# Minibinder designs against Dyella TssJ

The target was TssJ, a type VI secretion system lipoprotein from Dyella.

Target sequence: MKPFFLTTLRAAMLLTLTMLTGCGAWQTTKDTSTDVSRAIFVAKVKQMHLVIEGRAELNRDERGASLPVAMRVYQLKDAKAFEQATYAQLLHDADRVLKADALSHTDIVLAPQATITLNTPMADNAQYVGVVAFFRDPSHAAWRLVMPKAQWKKTDPVTLSVIGNTLEREGDAP

Starting binder sequence: MLDEQDQQMAAAILRQLKAYDREQERRNRGASRRRRRRYRRAVRILRRAVRRPRNRKQLFRAYLAILKILLR

Backbone model:
């Protein structure tokens, strides 16, 4: 009698058991880790580190002269009211329109060719940062920007660029 | 103490206010005398605030007040 089939059968069982254990545990652990990691990263943004760059062309008047622009940076529980607000509502009546959602705001005046750095605590229940630029002529302007708090996990600081009548986040590939 | 950037900003706002004050008076020629007086009074208050801002918060408020007049 040859013992080869007993040895081969034991080796096959061990190989099968190893492969089954490895595959199943890996997939389950990966899924659980992904969910926990996502929750932890969103909850752990503690600072709003925001850089705002004004270009040479900024908020031009009817003669083409660049002017400074007043800006407001909101920390928000929810972005809906801010996204739905008109320019006039944010200019005249923001406290009433945003009362349910706004946690805090920071006011700045940005000059042409200036850079302003904000480093303020991110409120624990903030979920979004909303930025409004009060351009002199809003009719053809990109005067509003909303970012989820998770944006600070992708880039820190978050950098904004203000050129002409356009407020935008830097870091998008050309 | 305001820096050179803040002084340049105040001067630019003052120039813009003077131009729009003249334009608003011409466009509002048919408006009531009370409305025109309110515009002129508001412009005087804001001009004073812009020429001698005590801090950046006051300058921000003056900027918004001027903008509210310009967009009416």
């Amino acid at each position: 009698m040859k013992p080869f089939f007993l040895t081969t059968l034991r080796a096959a069982m061990l190989l099968t058991l190893t492969m089954l254990t490895g595959c199943g545990a890996w997939q389950t652990t990966k899924d659980t880790s992904t969910d926990v990691s996502r929750a932890i990263f969103v909850a752990k943004v503690k600072q709003m580190h925001l850089v705002i760059e004004g270009r040479a062309e900024l908020n031009r008047d009817e003669r083409g002269a660049s002017l400074p622009v007043a800006m407001r940076v909101y920390q928000l529980k929810d972005a809906k009211a801010f996204e739905q607000a008109t320019y006039a509502q944010l200019l005249h009546d923001a406290d009433r329109v945003l009362k349910a959602d706004a946690l805090s705001h920071t006011d700045i005046v940005l000059a042409p060719q200036a850079t302003i750095t904000l480093n303020t605590p991110m409120a624990d229940n903030a979920q979004y940062v909303g930025v409004v630029a009060f351009f002199r002529d809003p009719s053809h302007a990109a005067w509003r920007l909303v970012m989820p708090k998770a944006q600070w996990k992708k880039t820190d600081p978050v950098t904004l660029s203000v050129i002409g009548n356009t407020l935008e986040r830097e870091g998008d590939a050309p | 103490m305001l820096d050179e950037q803040d002084q340049q900003m105040a001067a630019a706002i003052l120039r813009q206010l003077k131009a729009y004050d003249r334009e608003q008076e011409r466009r509002n020629r048919g408006a009531s005398r009370r409305r025109r007086r309110r515009y002129r009074r508001a412009v005087r208050i804001l001009r004073r605030a812009v020429r001698r801002p005590r801090n950046r918060k006051q300058l921000f408020r003056a900027y918004l007040a001027i903008l509210k007049i310009l967009l009416r």

All structures and outcomes below came from computed predictions, and no affinity was measured.

## 1. Gln5Thr + Ala12Asp + Tyr63His + Lys68Val

The predicted verdict on Gln5Thr + Ala12Asp + Tyr63His + Lys68Val was a badly impaired binder. At the start, binder Gln5 grazed target Ala114, Ala12 rested on target Pro68, and Lys68 lay against target Leu91 and His92. Binder Tyr63 covered target Val69 and Ala70 and hydrogen-bonded to Asn59 and the backbone of Pro68 and Phe134. The variant could not be placed reliably, and no single edit could be blamed.

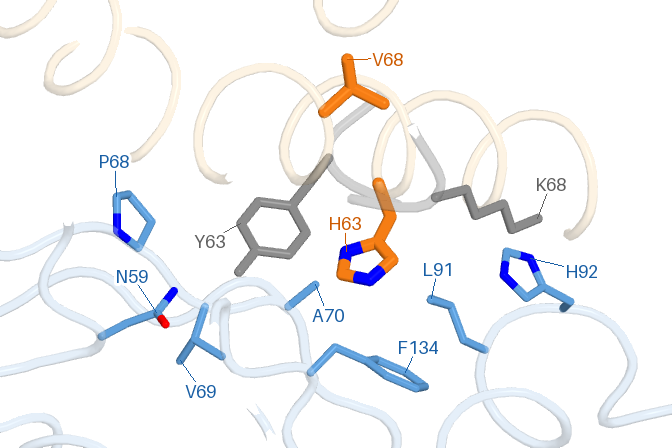
Binder edits Tyr63His and Lys68Val near target Asn59, Pro68, Leu91, His92 and Phe134, with old side chains gray, new ones orange and target residues blue. Each close-up shows one of several predicted models, with close polar atoms joined by dashes; the text counts only contacts that most of the models share.

## 2. Tyr20Glu

Tyr20Glu likely disfavored complex formation. Binder Tyr20 had only brushed target Arg136. A glutamate could in principle pair with that arginine, but this design had no dependable pose, so contacts could not explain the loss.

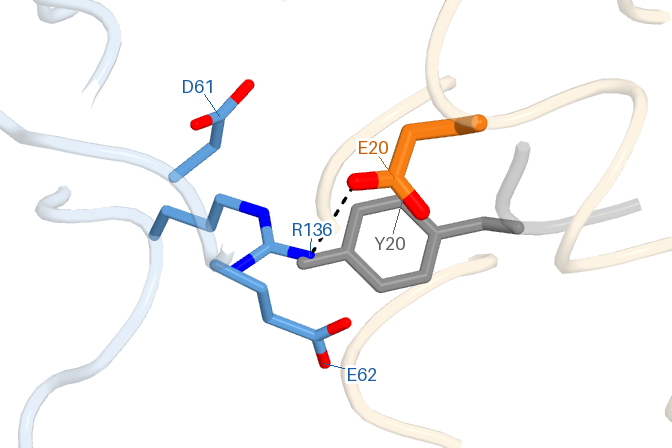
Binder edit Tyr20Glu with target Asp61, Glu62 and Arg136.

## 3. Met9Ile

Compared with the running best, the binder carrying Met9Ile showed a gain in predicted affinity. On the binder's first helix, Met9 had touched target Pro68 and Val109, whereas Ile9 sat against Val109 and Ala111. The shorter, stiffer side chain may have suited this nonpolar patch better. Binder Leu71 also reached target Leu91, although binder Tyr63 lost its hydrogen bonds to target Asn59 and Phe134. The edit was carried forward.

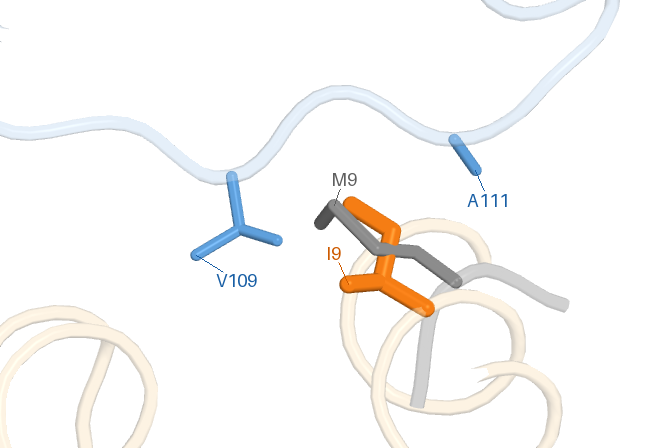
Binder edit Met9Ile with target Val109 and Ala111, the old binder laid onto the new pose.

## 4. Ile9Tyr

The Ile9Tyr variant's modelled grip on the target was far looser than before. Binder Ile9 had fitted against target Val109 and Ala111, but with tyrosine no convincing complex emerged. The bulky ring and its polar hydroxyl may have been too much for that spot.

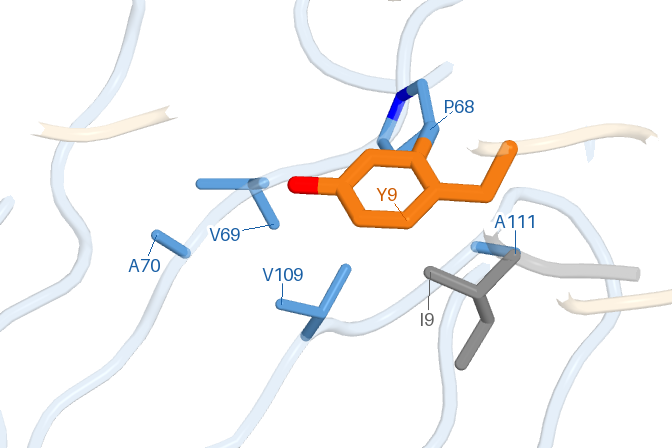
Binder edit Ile9Tyr with target Pro68, Val109 and Ala111.

## 5. Phe60Ala

Phe60Ala was judged an impaired binder in the predictions. On the binder's third helix, Phe60 had spread across the target strand residues Ala70, Arg72, Asp107, Ile108 and Val109. Ala60 reached only Asp107 and Ile108. Binder Leu64 traded target Leu91 for Ala70 and Asp107, but this apparently did not replace the ring's broad coverage.

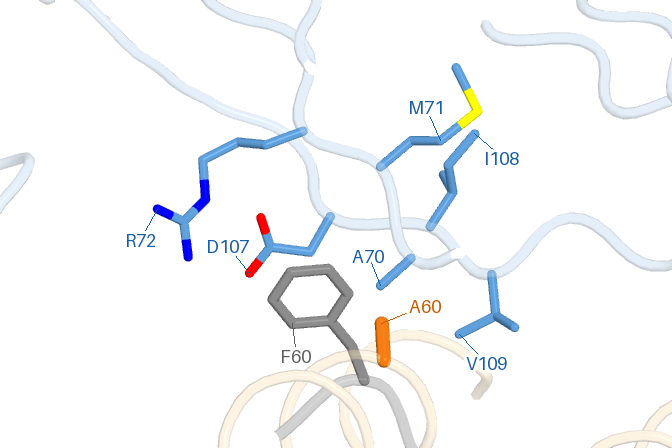
Binder edit Phe60Ala with target Ala70, Arg72, Asp107, Ile108 and Val109.

## 6. Leu71Tyr

Leu71Tyr was expected to disfavor complex formation. Binder Leu71 had leaned on target Tyr87 and Leu91. Tyr71 kept both, reached Arg136 and Pro138, and hydrogen-bonded to the Arg136 backbone, while its own backbone bonded to target His92. These additions did not explain the loss. Binder Glu23 came close to the similarly charged target Glu62, which may have offset them.

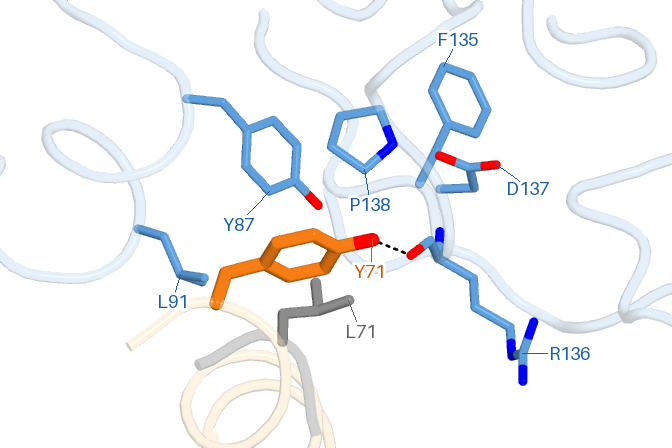
Binder edit Leu71Tyr with target Tyr87, Leu91, Arg136 and Pro138.

## 7. Ile9Val + Leu59Glu + Phe60Ile + Arg72Lys

Against the running best, the binder carrying Ile9Val + Leu59Glu + Phe60Ile + Arg72Lys showed a large loss of predicted affinity. Binder Leu59 had lightly touched target Val109, and binder Arg72 had skimmed target His92. No trustworthy pose remained. Shrinking binder Ile9 and Phe60 while adding a charge at 59 could have disturbed the packing around target Val109, but the effects were not separable.

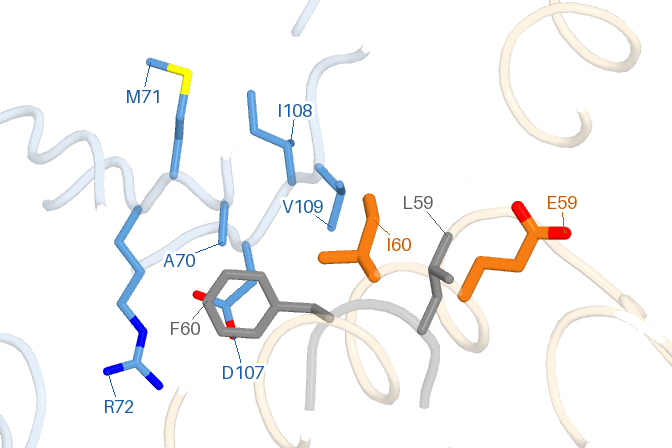
Binder edits Phe60Ile and Leu59Glu with target Ala70, Arg72, Asp107 and Val109, the variant laid onto the earlier design's pose.

## 8. Ala11Glu + Tyr39His + Leu46Val + Lys57Gln

With Ala11Glu + Tyr39His + Leu46Val + Lys57Gln, the computed grip on the target was tighter than before. None of these binder positions had made lasting contact, and afterward only Gln57 did, touching and hydrogen-bonding to target Asp107. Binder Gln5 met target Ala111, and binder Phe60 left target Ile108. Binder Tyr63 gave up target Pro68 but regained its bonds to Asn59 and the Phe134 backbone. Gln57's amide was a plausible contributor, though it was never tested alone. All four edits were carried forward.

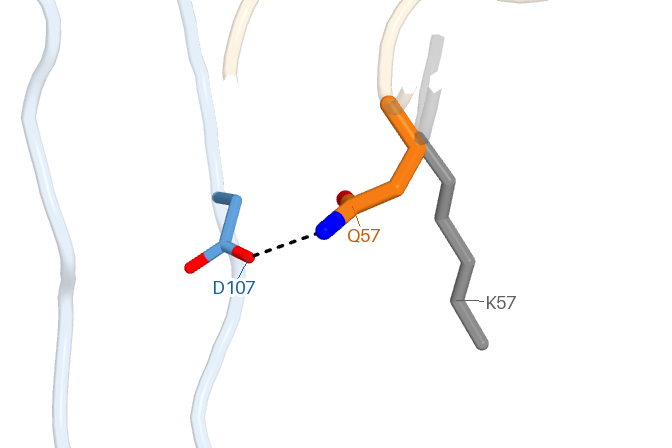
Binder edit Lys57Gln with target Asp107.

## 9. Gln16Ser

The computed verdict on Gln16Ser was an impaired binder. On the first helix, binder Gln16 had lain against target Leu67. Ser16 kept that contact and added a hydrogen bond to target Arg136, while binder Gln5 lost target Ala111. The contacts offered no clear explanation, although the shorter serine may have covered Leu67 less fully.

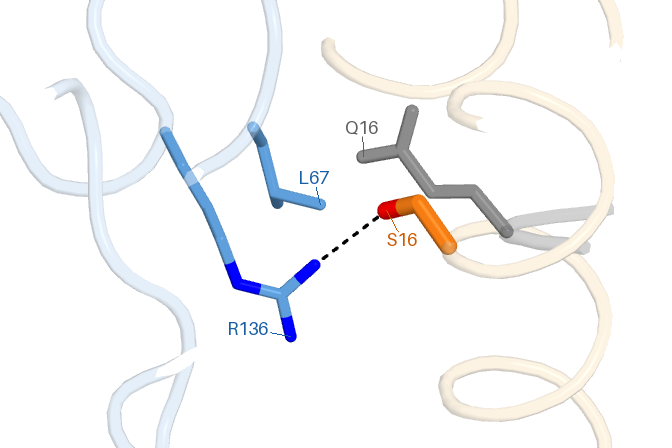
Binder edit Gln16Ser with target Leu67 and Arg136.

## 10. Leu59Lys

Leu59Lys likely disfavored complex formation strongly. Binder Leu59 had only grazed target Val109, yet the lysine variant had no reliable pose. With a charge here also present in design 7, the leucine may have been needed to keep the interface edge nonpolar or to support the binder's fold.

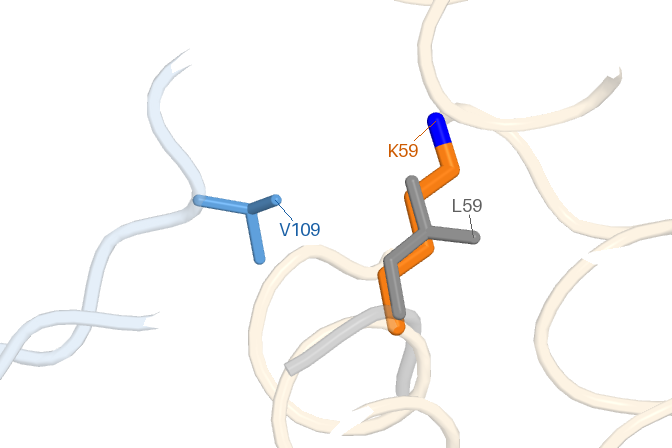
Binder edit Leu59Lys with target Val109.

## 11. Tyr20Glu

Relative to the running best, the binder carrying Tyr20Glu showed a gain in modelled affinity. Binder Tyr20 had no persistent target contact by this stage, whereas Glu20 formed a salt bridge with target Arg136. That pairing apparently outweighed the contacts lost by binder Leu67 (target Arg136) and Leu71 (target Tyr87 and Pro138). The same edit had fared worse in design 2, so its value seemed to depend on the edits adopted since. It was carried forward.

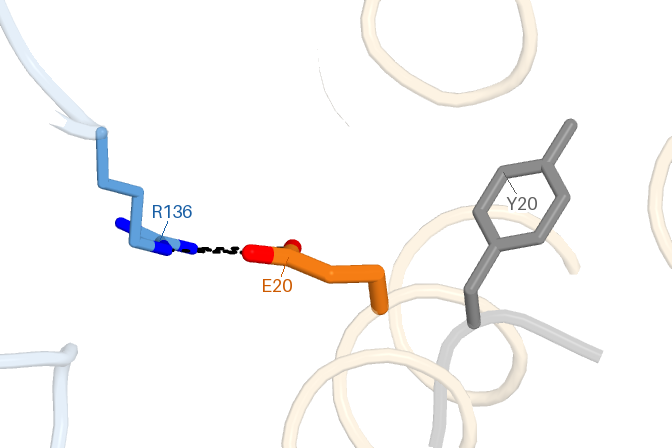
Binder edit Tyr20Glu with target Arg136.

## 12. Ile13Trp

The Ile13Trp variant's predicted hold on the target was much looser than before. Binder Ile13 had made only glancing contact with target Pro68, and the variant could not be placed with confidence. The large indole may have crowded that loop or the binder's own helices.

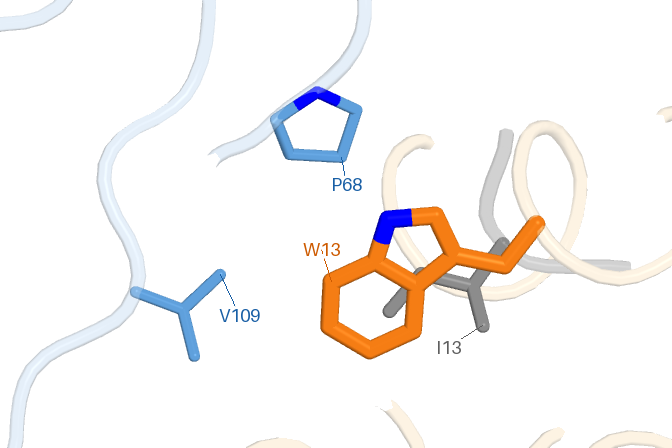
Binder edit Ile13Trp with target Pro68 and Val109.

## 13. Tyr63Trp

Tyr63Trp was predicted to be a severely impaired binder. Binder Tyr63 had nestled against target Val69, Ala70 and Phe134, hydrogen-bonding to Asn59 and the Phe134 backbone. Trp63 kept Val69 and Ala70 but moved to target Leu67 and Pro68, bonding to the Pro68 backbone instead. Tyrosine's shape and hydroxyl probably matched this site better, and extra packing elsewhere did not compensate.

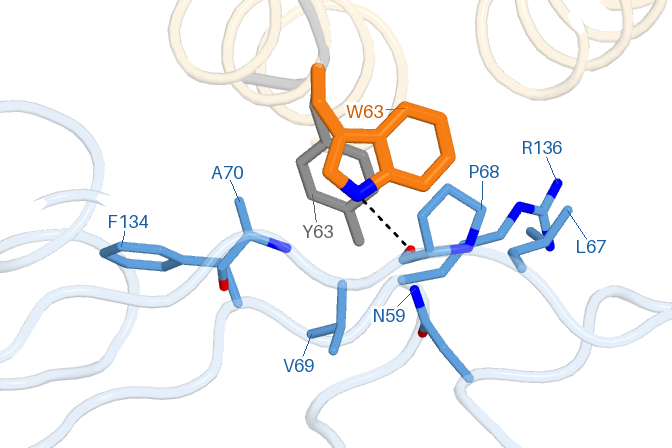
Binder edit Tyr63Trp with target Asn59, Leu67, Pro68, Val69, Ala70 and Phe134.

## 14. Gln16Glu

Gln16Glu was expected to disfavor complex formation heavily. Unlike binder Gln16, Glu16 did not rest on target Leu67. It formed a salt bridge with target Arg136, but binder Glu20 lost its own, and the new carboxylate sat near the negative target Asp61. The edit thus seemed to relocate an existing bridge at the cost of packing and added repulsion.

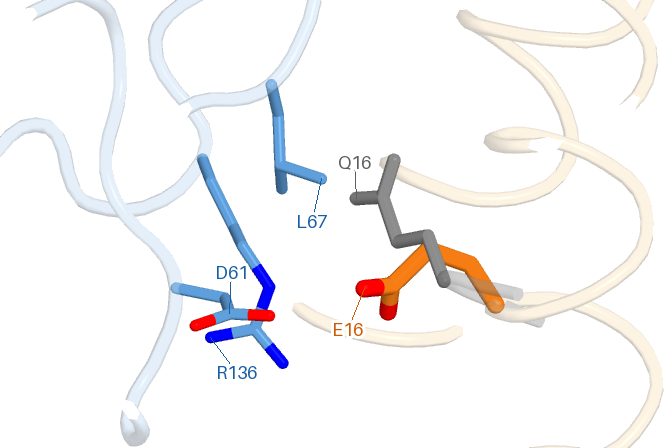
Binder edit Gln16Glu with target Asp61, Leu67 and Arg136.

## 15. Ile13Trp + Arg22Lys + Phe60Gln + Leu67Ile

Compared with the running best, the binder carrying Ile13Trp + Arg22Lys + Phe60Gln + Leu67Ile showed a steep loss of computed affinity and had no credible pose. Binder Arg22 had made no regular contact, but Phe60 had covered the target strands and binder Leu67 had touched target Leu91 and Phe134. Ile13Trp alone had caused a large loss in design 12, so the cost of the other edits remained unknown.

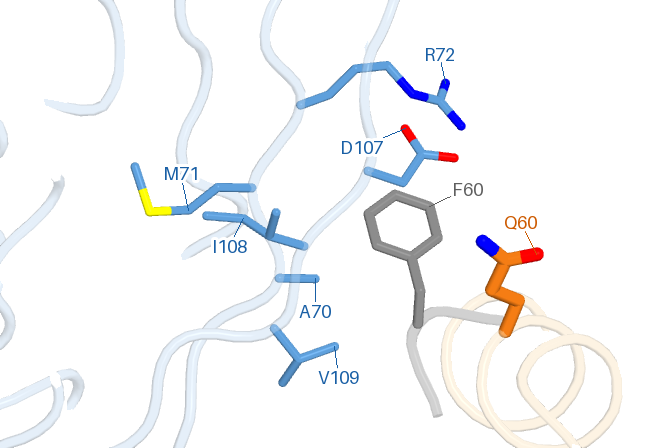
Binder edit Phe60Gln with target Ala70, Arg72, Asp107 and Val109, the variant laid onto the earlier design's pose.

## 16. Lys68Arg

The Lys68Arg variant's modelled grip on the target was tighter than before. Like the lysine, binder Arg68 lay along target Leu91 and His92, and it added a hydrogen bond to the Leu91 backbone. Its guanidinium group probably reached that carbonyl more readily while keeping the positive charge. The edit was carried forward.

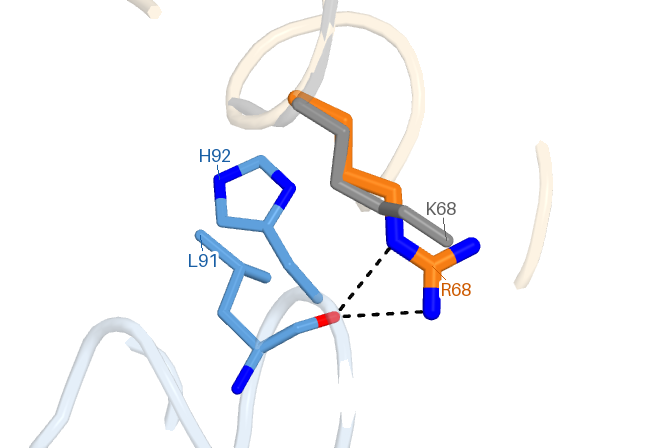
Binder edit Lys68Arg with target Leu91 and His92.

## 17. Gln16Ser

The predicted verdict on Gln16Ser in this background was a greatly impaired binder. Binder Gln16 had still rested on target Leu67, and this time the serine variant gave no dependable pose. The direction matched design 9, again suggesting that glutamine's length mattered, but the larger loss went unexplained.

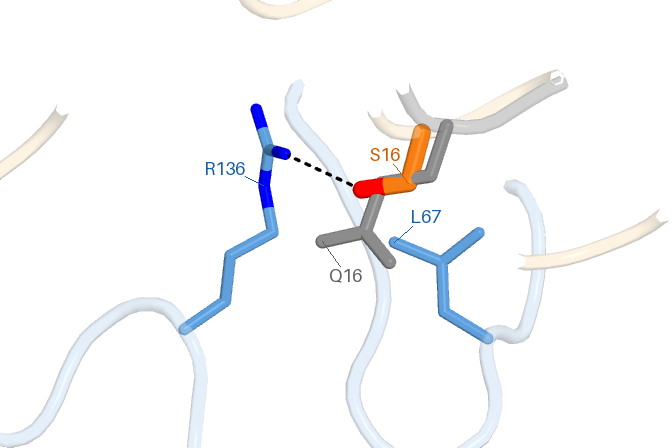
Binder edit Gln16Ser with target Leu67 and Arg136.

## 18. Gln16Arg + Glu20Met + Arg22Leu + Tyr63Leu

Gln16Arg + Glu20Met + Arg22Leu + Tyr63Leu likely disfavored complex formation by a wide margin. Binder Arg16 kept target Leu67 but brought positive charge near target Arg136, while Met20 lost the salt bridge to it. Binder Leu63 touched target Ala70 and Val109 without tyrosine's hydrogen bonds. Binder Leu22 removed a like-charge approach to target Arg63, but any benefit was hidden. No edit's share could be isolated.

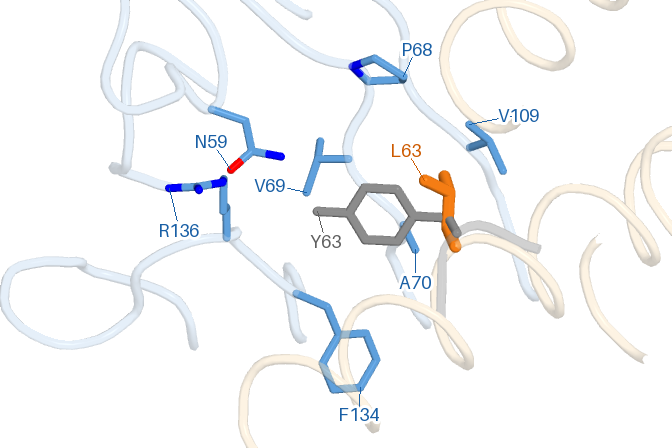
Binder edit Tyr63Leu with target Asn59, Val69, Ala70, Val109 and Phe134.

## The best design

Design 16 was the best overall, carrying Met9Ile + Ala11Glu + Tyr20Glu + Tyr39His + Leu46Val + Lys57Gln + Lys68Arg. It was predicted to bind far better than the start, with a confidently modelled interface.

Final binder sequence: MLDEQDQQIAEAILRQLKAEDREQERRNRGASRRRRRRHRRAVRIVRRAVRRPRNRQQLFRAYLAILRILLR

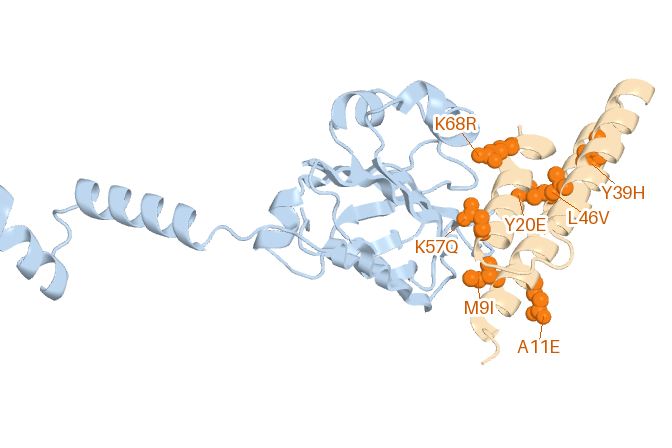
The whole final complex, with the target pale blue, the binder pale orange and side chains that differ from the start shown as orange spheres.

## What TssJ wants from a binder

On the binder's third helix, the predictions favored a broad aromatic ring at 60 over target Ala70, Arg72, Asp107 and Val109, and tyrosine at 63 to combine packing with hydrogen bonds to target Asn59 and Phe134. Arginine at 68 suited the target Leu91 backbone. Binder Leu64 and Leu67 supplied nonpolar contact around target Phe134, and Gln57 bonded to target Asp107, though none of these was tested alone.

On the first helix, they favored isoleucine at 9 against target Val109 and Ala111, and a long, neutral glutamine at 16 against target Leu67. Glutamate at 20 paired with target Arg136, but helped only once other edits were in place. Binder Ala12 on target Pro68 and a salt bridge from binder Arg27 to target Glu62 rounded out this side.

The predictions disfavored bulkier aromatic residues at binder positions 9, 13, 63 and 71, alanine at 60, serine at 16, and charge at 16 or 59. An added hydrogen bond or salt bridge was no guarantee of improvement, particularly when it displaced an existing one.